# An antibody Fv against a KOW domain-containing protein

The target is a KOW domain-containing protein from Alicyclobacillaceae.

Target sequence: MRIRSTPQPLHIGDSVTVYTTGSGPGNQGLTGIILRKSDKSLSIGLFPIGTPPIQSGQIIHGPIVAIATIFISHITTVIQRIS

Starting Fv, with heavy (H:) and light (L:) chains each numbered sequentially: VH: EVQLVQSGAEVKKPGASVKVSCKASGYTFTDYDIYWVRQAPGQGLEWIGEIAPDSGATNFNEKFKSRATLTVDTSTSTAYLELSSLRSEDTAVYYCARGKWSEYWGQGTLVTVSS VL: DIQMTQSPSSLSASVGDRVTITCKASQNVYLLLAWFQQKPGKAPKGLIYSADDLHSGVPSRFSGSGSGTDFTLTISSLQPEDFATYYCQQVLYPPYTFGQGTKVEIK

Computed backbone of the complex, before any changes:
Amino acid sequence: MRIRSTPQPLHIGDSVTVYTTGSGPGNQGLTGIILRKSDKSLSIGLFPIGTPPIQSGQIIHGPIVAIATIFISHITTVIQRIS
Amino acid sequence: EVQLVQSGAEVKKPGASVKVSCKASGYTFTDYDIYWVRQAPGQGLEWIGEIAPDSGATNFNEKFKSRATLTVDTSTSTAYLELSSLRSEDTAVYYCARGKWSEYWGQGTLVTVSS
Amino acid sequence: DIQMTQSPSSLSASVGDRVTITCKASQNVYLLLAWFQQKPGKAPKGLIYSADDLHSGVPSRFSGSGSGTDFTLTISSLQPEDFATYYCQQVLYPPYTFGQGTKVEIK
Repeated sequence: MRIRSTPQPLHIGDSVTVYTTGSGPGNQGLTGIILRKSDKSLSIGLFPIGTPPIQSGQIIHGPIVAIATIFISHITTVIQRIS
Repeated sequence: EVQLVQSGAEVKKPGASVKVSCKASGYTFTDYDIYWVRQAPGQGLEWIGEIAPDSGATNFNEKFKSRATLTVDTSTSTAYLELSSLRSEDTAVYYCARGKWSEYWGQGTLVTVSS
Repeated sequence: DIQMTQSPSSLSASVGDRVTITCKASQNVYLLLAWFQQKPGKAPKGLIYSADDLHSGVPSRFSGSGSGTDFTLTISSLQPEDFATYYCQQVLYPPYTFGQGTKVEIK
């Protein structure tokens, strides 16, 4: 029995779907691979439009068609594939 | 302490199959993918494929896709690589490694394919 | 497939030397580059992840640098235990290919 879980932080190379506040594309989910992270931002290599959100257990790869840099303060939800 | 302990050396004839096991301990088995990598004698490293233990989902180097099978048994925290239709060029040490960054590796399993 | 080319294929060095190994990717791999050390008869050992981050317990004389297509592993002051073969690997897009290796030998 775990007394508390260890956080699984976001790592470069993780596949994610990121949802953000506001009216931009992030409110419908940005799916891709983490290329870079800092204390304040997350850079995602986006997979093609129409790539479904990450579901648990999936292995998803794809060409990177764009890079989105997202301020962490604007993120509402991150779905990540544990790798 | 994270450990990956592999099954022992195998000697096989061309056309046979081999199944290598990789028993994981010291972490939550379903939290990390298992990578499989091989190294022919005196040669470099070659990525074979990966398996996600939580779902059984796999991804393969195209070179091996028709002959390789990756499975897991979550009840024993064990991953398996099966390689069929063996050829002499499949003689190599086969490794399992934990996760994309492969910090931890099994000790290796020598598979020798000879007529 | 992304080709990974290491230079040099081998080198001889003395204890205390600064050693530099390069790895070149055939296309942009961003920071998704790992470095490994392998001693004869042993499994590889992870040294560096995300191009420049050291795994826990790796001595600080090891450092990584680069992004995109050009990467470098540096050993600032070579120690007797550092004589090994070093490999880079890209982990952006499968197959996750390795460089051909660089053998570091004692002079």

Every structure and binding outcome here is a computed prediction, not a measurement.

## CDR-H1 and the light-chain loops

Step 1. When Y to H at position H:32 is introduced into the starting design, predicted binding is essentially unchanged. The tyrosine only grazes target residues Q8, I82 and S83 (target residues carry no prefix), and the histidine grazes just I82. Neither ring seems to contribute much, and the mutation is not kept.

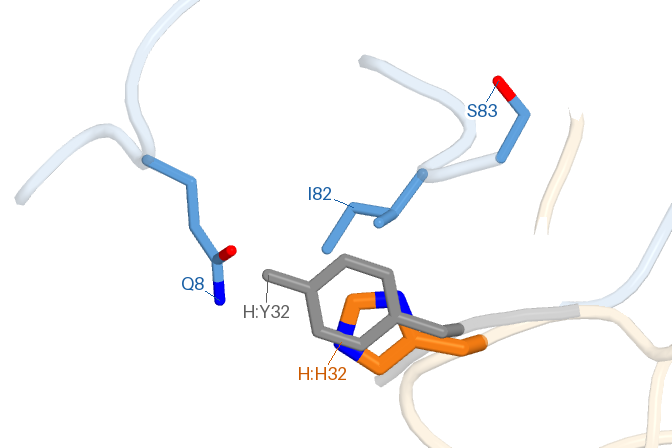
Y to H at position H:32 beside Q8, I82 and S83, with the old side chain gray, the new one orange and target residues blue. These views use one predicted model apiece and draw its polar contacts as dashes; a bond that most other predictions lack is treated as absent in the text.

Step 2. With Y to T at position L:30, predicted binding drops sharply. The tyrosine in CDR-L1 lies against L35, I64 and I67, a hydrophobic patch well suited to a broad ring. Threonine may be too short to cover it, but this variant yields no reliable structure to inspect.

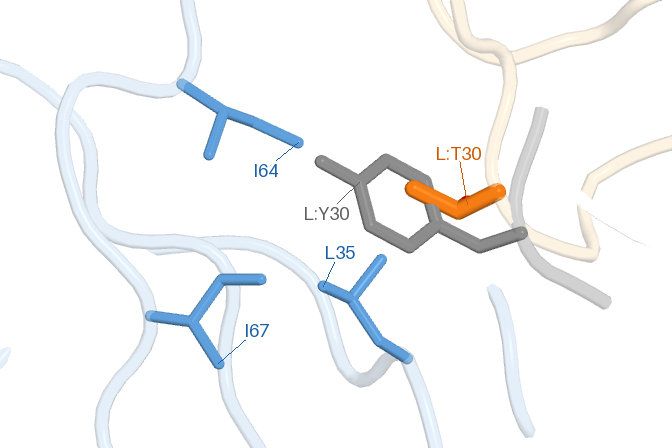
Y to T at position L:30, with target L35, I64 and I67.

Step 3. The consequence of Y to E at position H:32 together with Y to D at position L:93 is weaker predicted binding. H:E32 merely brushes S83, and L:D93 loses the tyrosine's packing against G62. H:D54 gains a salt bridge to R81, while H:W101 loses its hydrogen bond to the I12 backbone. Neither mutation can be blamed individually.

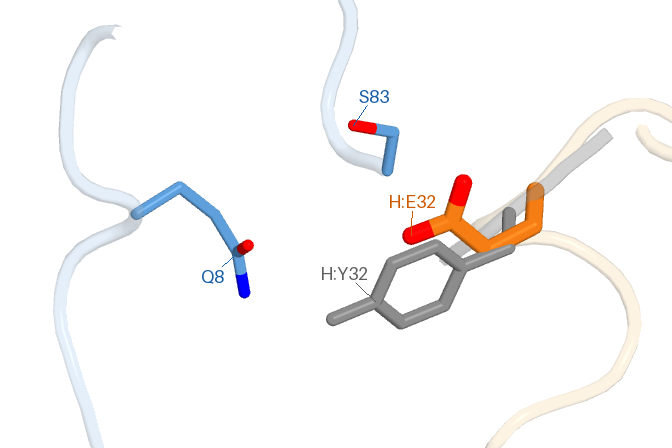
Y to E at position H:32, with target Q8 and S83.

## The surfaces around I12, I59 and L35

Step 4. Carrying W to D at position H:101, the modelled complex appears far less stable than that of the best design so far, still the starting one. This CDR-H3 tryptophan both packs against I12 and hydrogen-bonds to its backbone. Aspartate makes no lasting contact, and packing against G13, L35 and I59 is lost elsewhere. A small charged group is probably a poor substitute for a large ring beside an isoleucine.

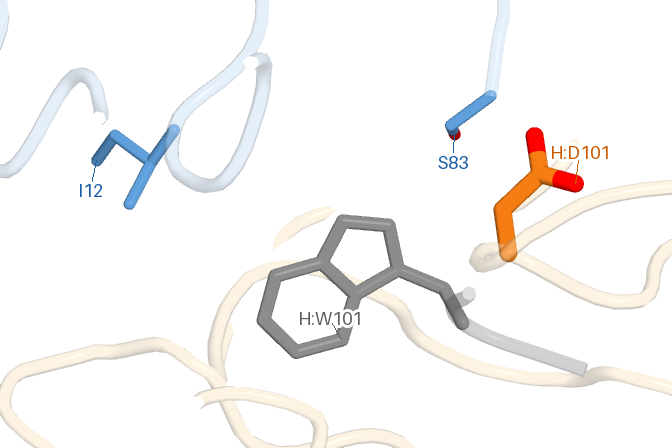
W to D at position H:101, with target I12 and S83.

Step 5. When A to K at position H:57 is introduced, predicted binding weakens. The alanine in CDR-H2 rests on I59, whereas lysine only skims G57, Q58 and I59. A compact nonpolar group seems to fit here better than a long charged one.

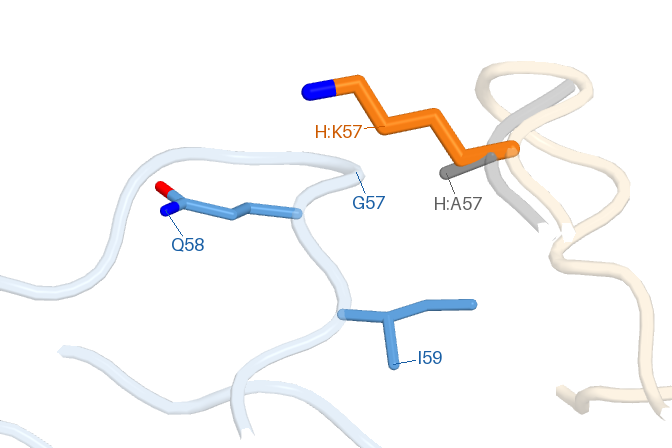
A to K at position H:57, with target G57, Q58 and I59.

Step 6. E to A at position H:50 sends predicted binding downward. The glutamate lies against I59 and hydrogen-bonds to H61, and alanine, presumably too short, does neither. The hydrogen bond from H:W101 to I12 also disappears. New packing by H:N59 on H61 and L:Y93 on P63 does not compensate.

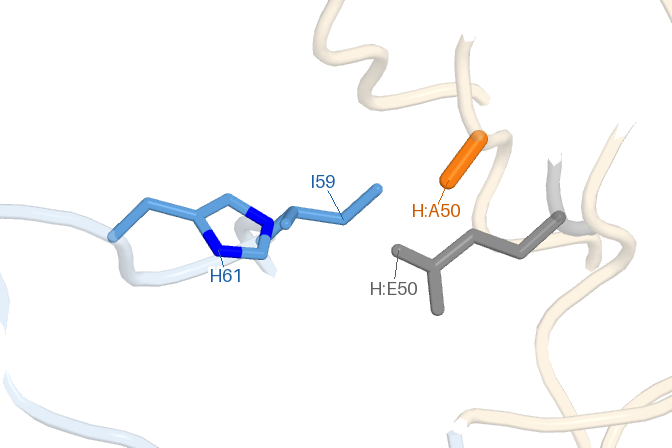
E to A at position H:50, with target I59 and H61.

Step 7. The result of Y to S at position L:30 is weaker predicted binding. Of the patch formed by L35, I64 and I67, serine just reaches L35. As with threonine, a hydroxyl on a short side chain seems unable to replace the ring. The contacts do not explain why serine costs less than threonine.

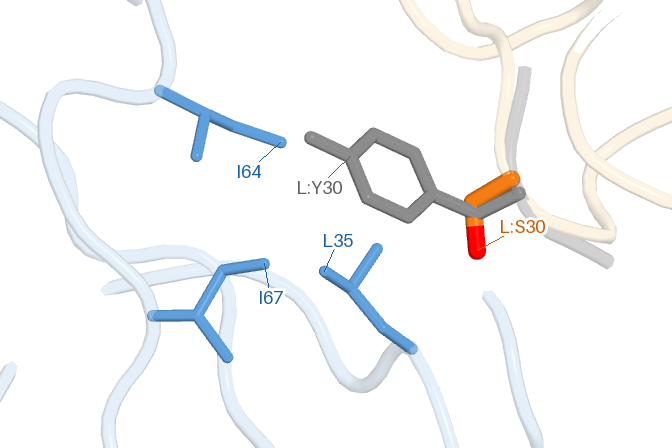
Y to S at position L:30, with target L35, I64 and I67.

## The target's C terminus

Step 8. Carrying D to Y at position H:54, the modelled complex appears more stable, and this becomes the best design so far. The aspartate only brushes S56 and G57. Tyrosine packs against R2, I82 and S83, and its backbone hydrogen-bonds to that of S83. H:D33 and H:A52 also engage S83, although H:E50 loses its hydrogen bond to H61. The ring plausibly helps CDR-H2 hold the end of the target chain.

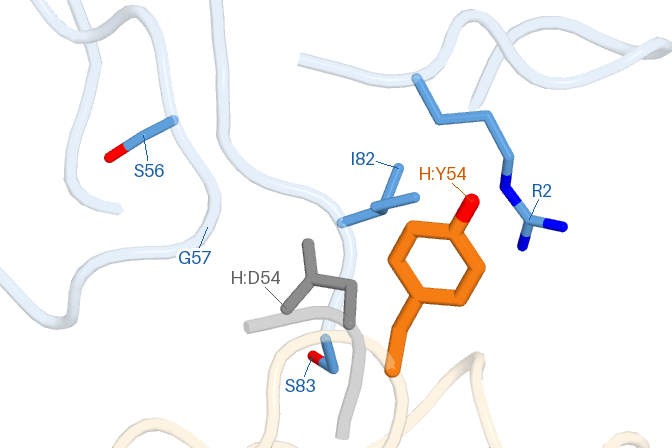
D to Y at position H:54, with target R2, S56, G57, I82 and S83.

Step 9. When D to N at position H:33 is added, predicted binding is greatly weakened. The aspartate in CDR-H1 forms a salt bridge with R81 and a hydrogen bond with S83. Asparagine keeps only a hydrogen bond to R81, and neighboring contacts from H:A52 and H:Y54 loosen. The two side chains are similar in size, so the lost charge is the likely cause.

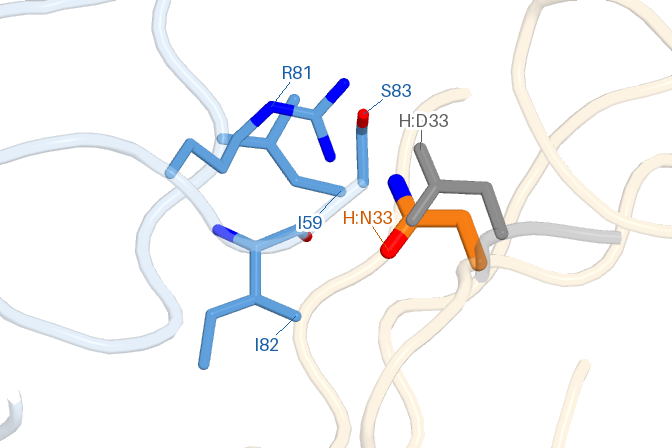
D to N at position H:33, with target I59, R81, I82 and S83.

## The H61 loop and the CDR-H2 edge

Step 10. With Y to F at position L:96, predicted binding rises, and the mutation joins H:Y54 in the best design so far. This CDR-L3 tyrosine hydrogen-bonds to H61 in the starting design but has no stable contact by this point. Phenylalanine packs against H61, and H:E50 regains its hydrogen bond to that histidine as H:N59 loses its own. Removing the hydroxyl may let the ring and the glutamate settle around H61 together.

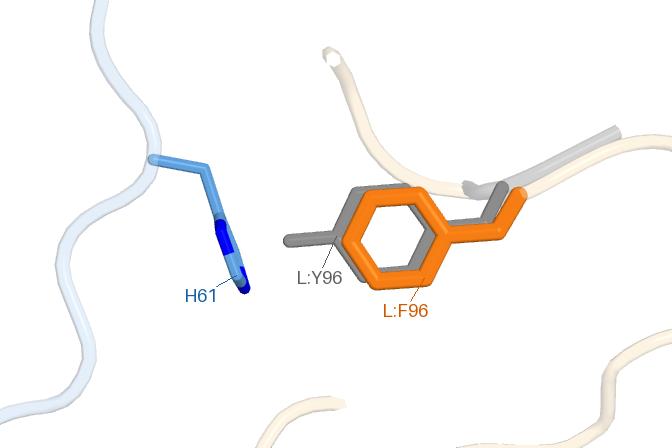
Y to F at position L:96, with target H61.

Step 11. The consequence of S to I at position H:55 is preserved predicted binding. A backbone hydrogen bond with S83 gives way to packing against G57 and R81, while H:A52 slips off I59. Gains and losses seem to cancel, and the serine stays.

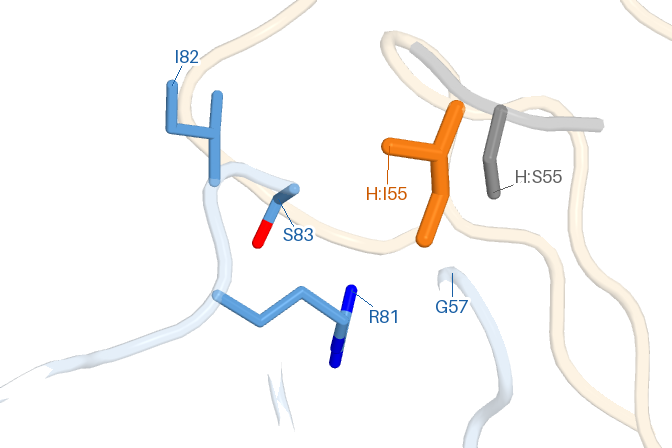
S to I at position H:55, with target G57, R81, I82 and S83.

## Around S83, R81 and the hydrophobic patch

Step 12. Carrying D to E at position H:31 and Y to H at position H:32, the modelled complex appears more stable, and both enter the best design so far. Neither new side chain does more than graze the target. Backbone hydrogen bonding to S83 shifts from position H:31 to H:T30, and other contacts with S83 rearrange or vanish, without clearly explaining the gain. The histidine alone was neutral in an earlier background, but the glutamate is never tested alone, so the credit belongs to the pair.

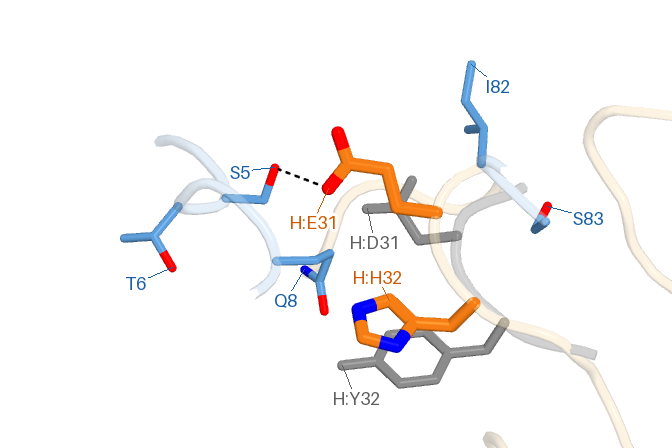
D to E at position H:31 and Y to H at position H:32, with target S5, T6, Q8, I82 and S83.

Step 13. When Y to L at position L:30 is introduced, predicted binding is greatly weakened. The tyrosine now covers L35 and I67, but leucine reaches only L35, and nearby L:L32 loses its packing against I12. Being hydrophobic is apparently not enough here; the reach and flatness of a ring may matter too.

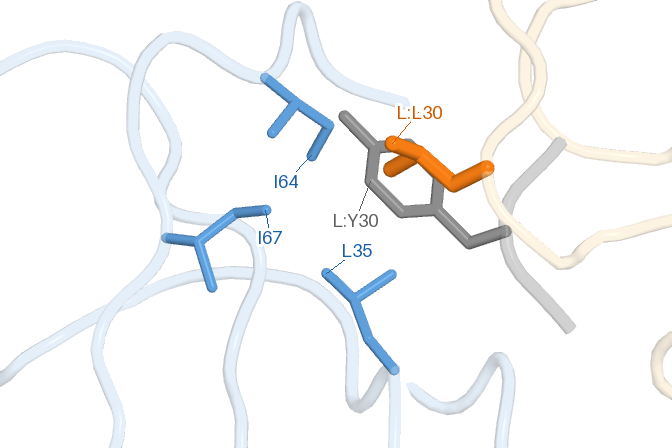
Y to L at position L:30, with target L35, I64 and I67.

Step 14. D to N at position H:33, tried in this newer background, sends predicted binding steeply downward. The salt bridge to R81 is gone, and asparagine only skims I59, R81 and S83. H:Y54 also loses its backbone hydrogen bond to S83. The same result in two backgrounds strengthens the inference that R81 needs a negatively charged partner.

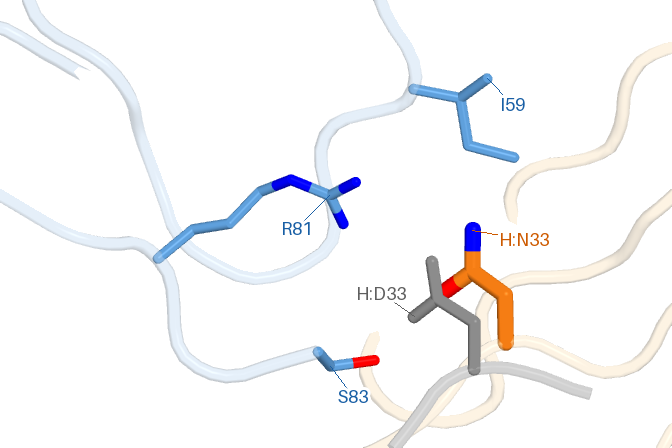
D to N at position H:33, with target I59, R81 and S83.

Step 15. The result of P to T at position H:53 is about the same predicted binding, so the proline stays. It scarcely touches S83, whereas threonine hydrogen-bonds to that residue through both backbone and side chain. Extra hydrogen bonds need not bring a gain, perhaps because they replace equally good ones with water.

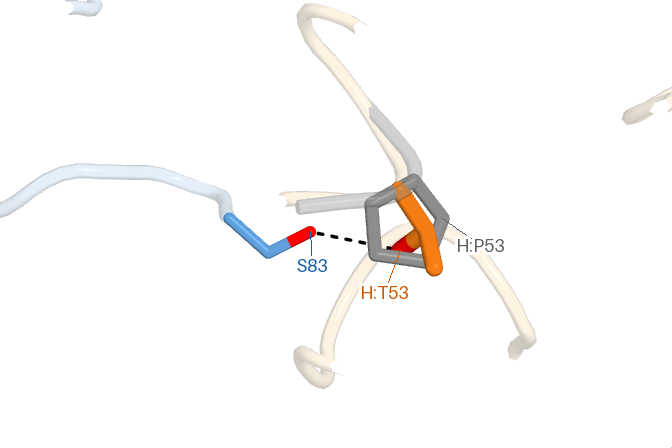
P to T at position H:53, with target S83.

Step 16. Carrying Y to F at position L:30, the modelled complex appears as stable as that of the best design so far, which keeps its tyrosine. Phenylalanine covers L35 and I67 just as tyrosine does. Set beside threonine, serine and leucine, this suggests that the aromatic ring does the work and the hydroxyl is dispensable.

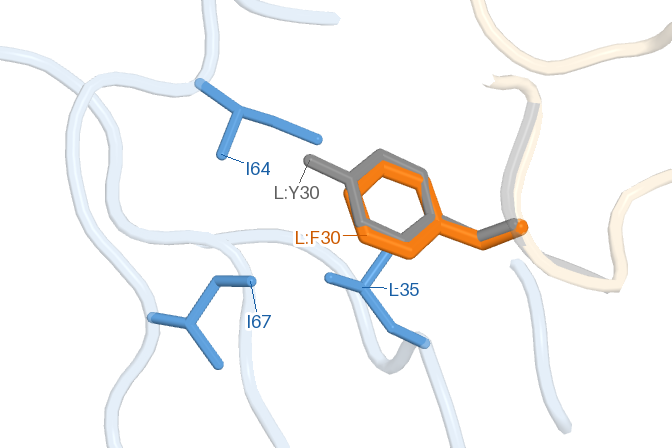
Y to F at position L:30, with target L35, I64 and I67.

## Beside H61 and I59

Step 17. When F to Y at position L:96 restores the original residue, predicted binding weakens, so phenylalanine stays. The ring no longer packs against H61, H:E50 loses its hydrogen bond there, and H:W101 loses its packing against I12. This mirrors step 10 and supports the idea that the hydroxyl disturbs the arrangement around H61.

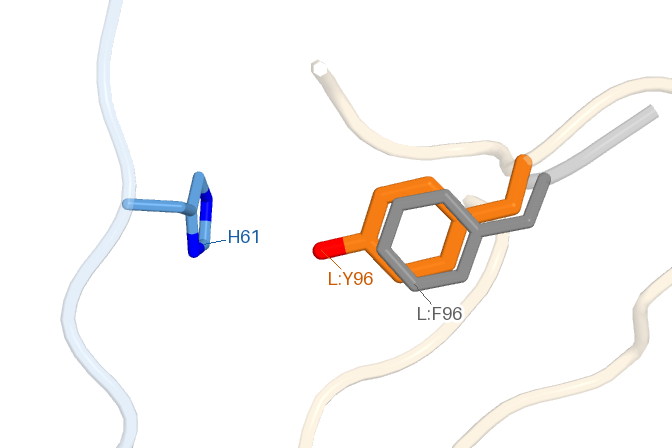
F to Y at position L:96, with target H61.

Step 18. T to D at position H:58 moves predicted binding neither up nor down, and is not kept. Both side chains only brush I59, so this position probably lies far enough toward the edge to tolerate a charge.

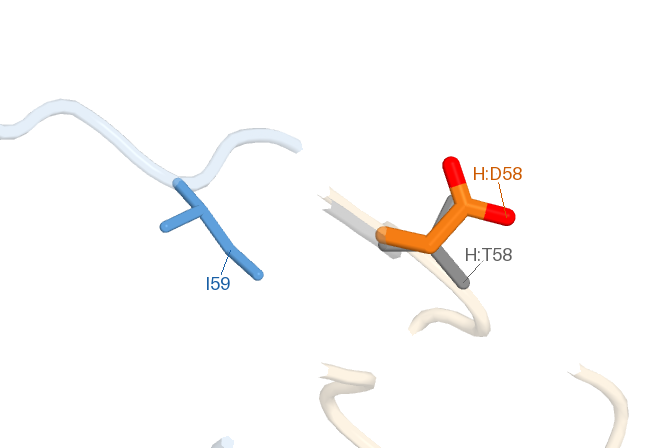
T to D at position H:58, with target I59.

## The interface as a whole

The overall best is the design from step 12, carrying H:E31, H:H32, H:Y54 and L:F96. Its interface is modelled with confidence, and its predicted binding is far better than that of the starting design.

Its sequence: VH: EVQLVQSGAEVKKPGASVKVSCKASGYTFTEHDIYWVRQAPGQGLEWIGEIAPYSGATNFNEKFKSRATLTVDTSTSTAYLELSSLRSEDTAVYYCARGKWSEYWGQGTLVTVSS VL: DIQMTQSPSSLSASVGDRVTITCKASQNVYLLLAWFQQKPGKAPKGLIYSADDLHSGVPSRFSGSGSGTDFTLTISSLQPEDFATYYCQQVLYPPFTFGQGTKVEIK

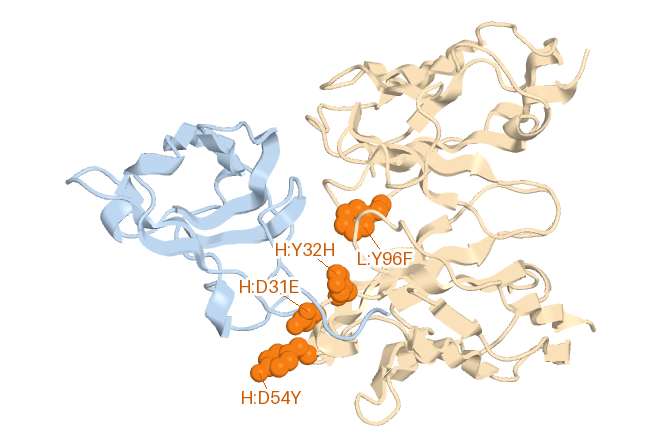
The whole final complex, with the target pale blue, the binder pale orange and side chains that differ from the start as orange spheres.

The predictions favor a binder that covers the target's nonpolar surfaces with rings and meets R81 with a negative charge. They favor tyrosine or phenylalanine at L:30 over L35 and I67, tryptophan at H:101 against I12, and aspartate at H:33 for the salt bridge. Around I59 and H61, they favor glutamate at H:50, a small nonpolar residue at H:57 and phenylalanine at L:96. At the C terminus, they favor tyrosine at H:54 against I82 and S83, with H:E31 and H:H32 helping as a pair. Positions H:53, H:55 and H:58 tolerate the substitutions tried.

They argue against small polar or aliphatic residues at L:30, neutralizing H:33, shortening H:50, aspartate at H:101, lysine at H:57, tyrosine at L:96, and acidic residues at H:32 and L:93 together.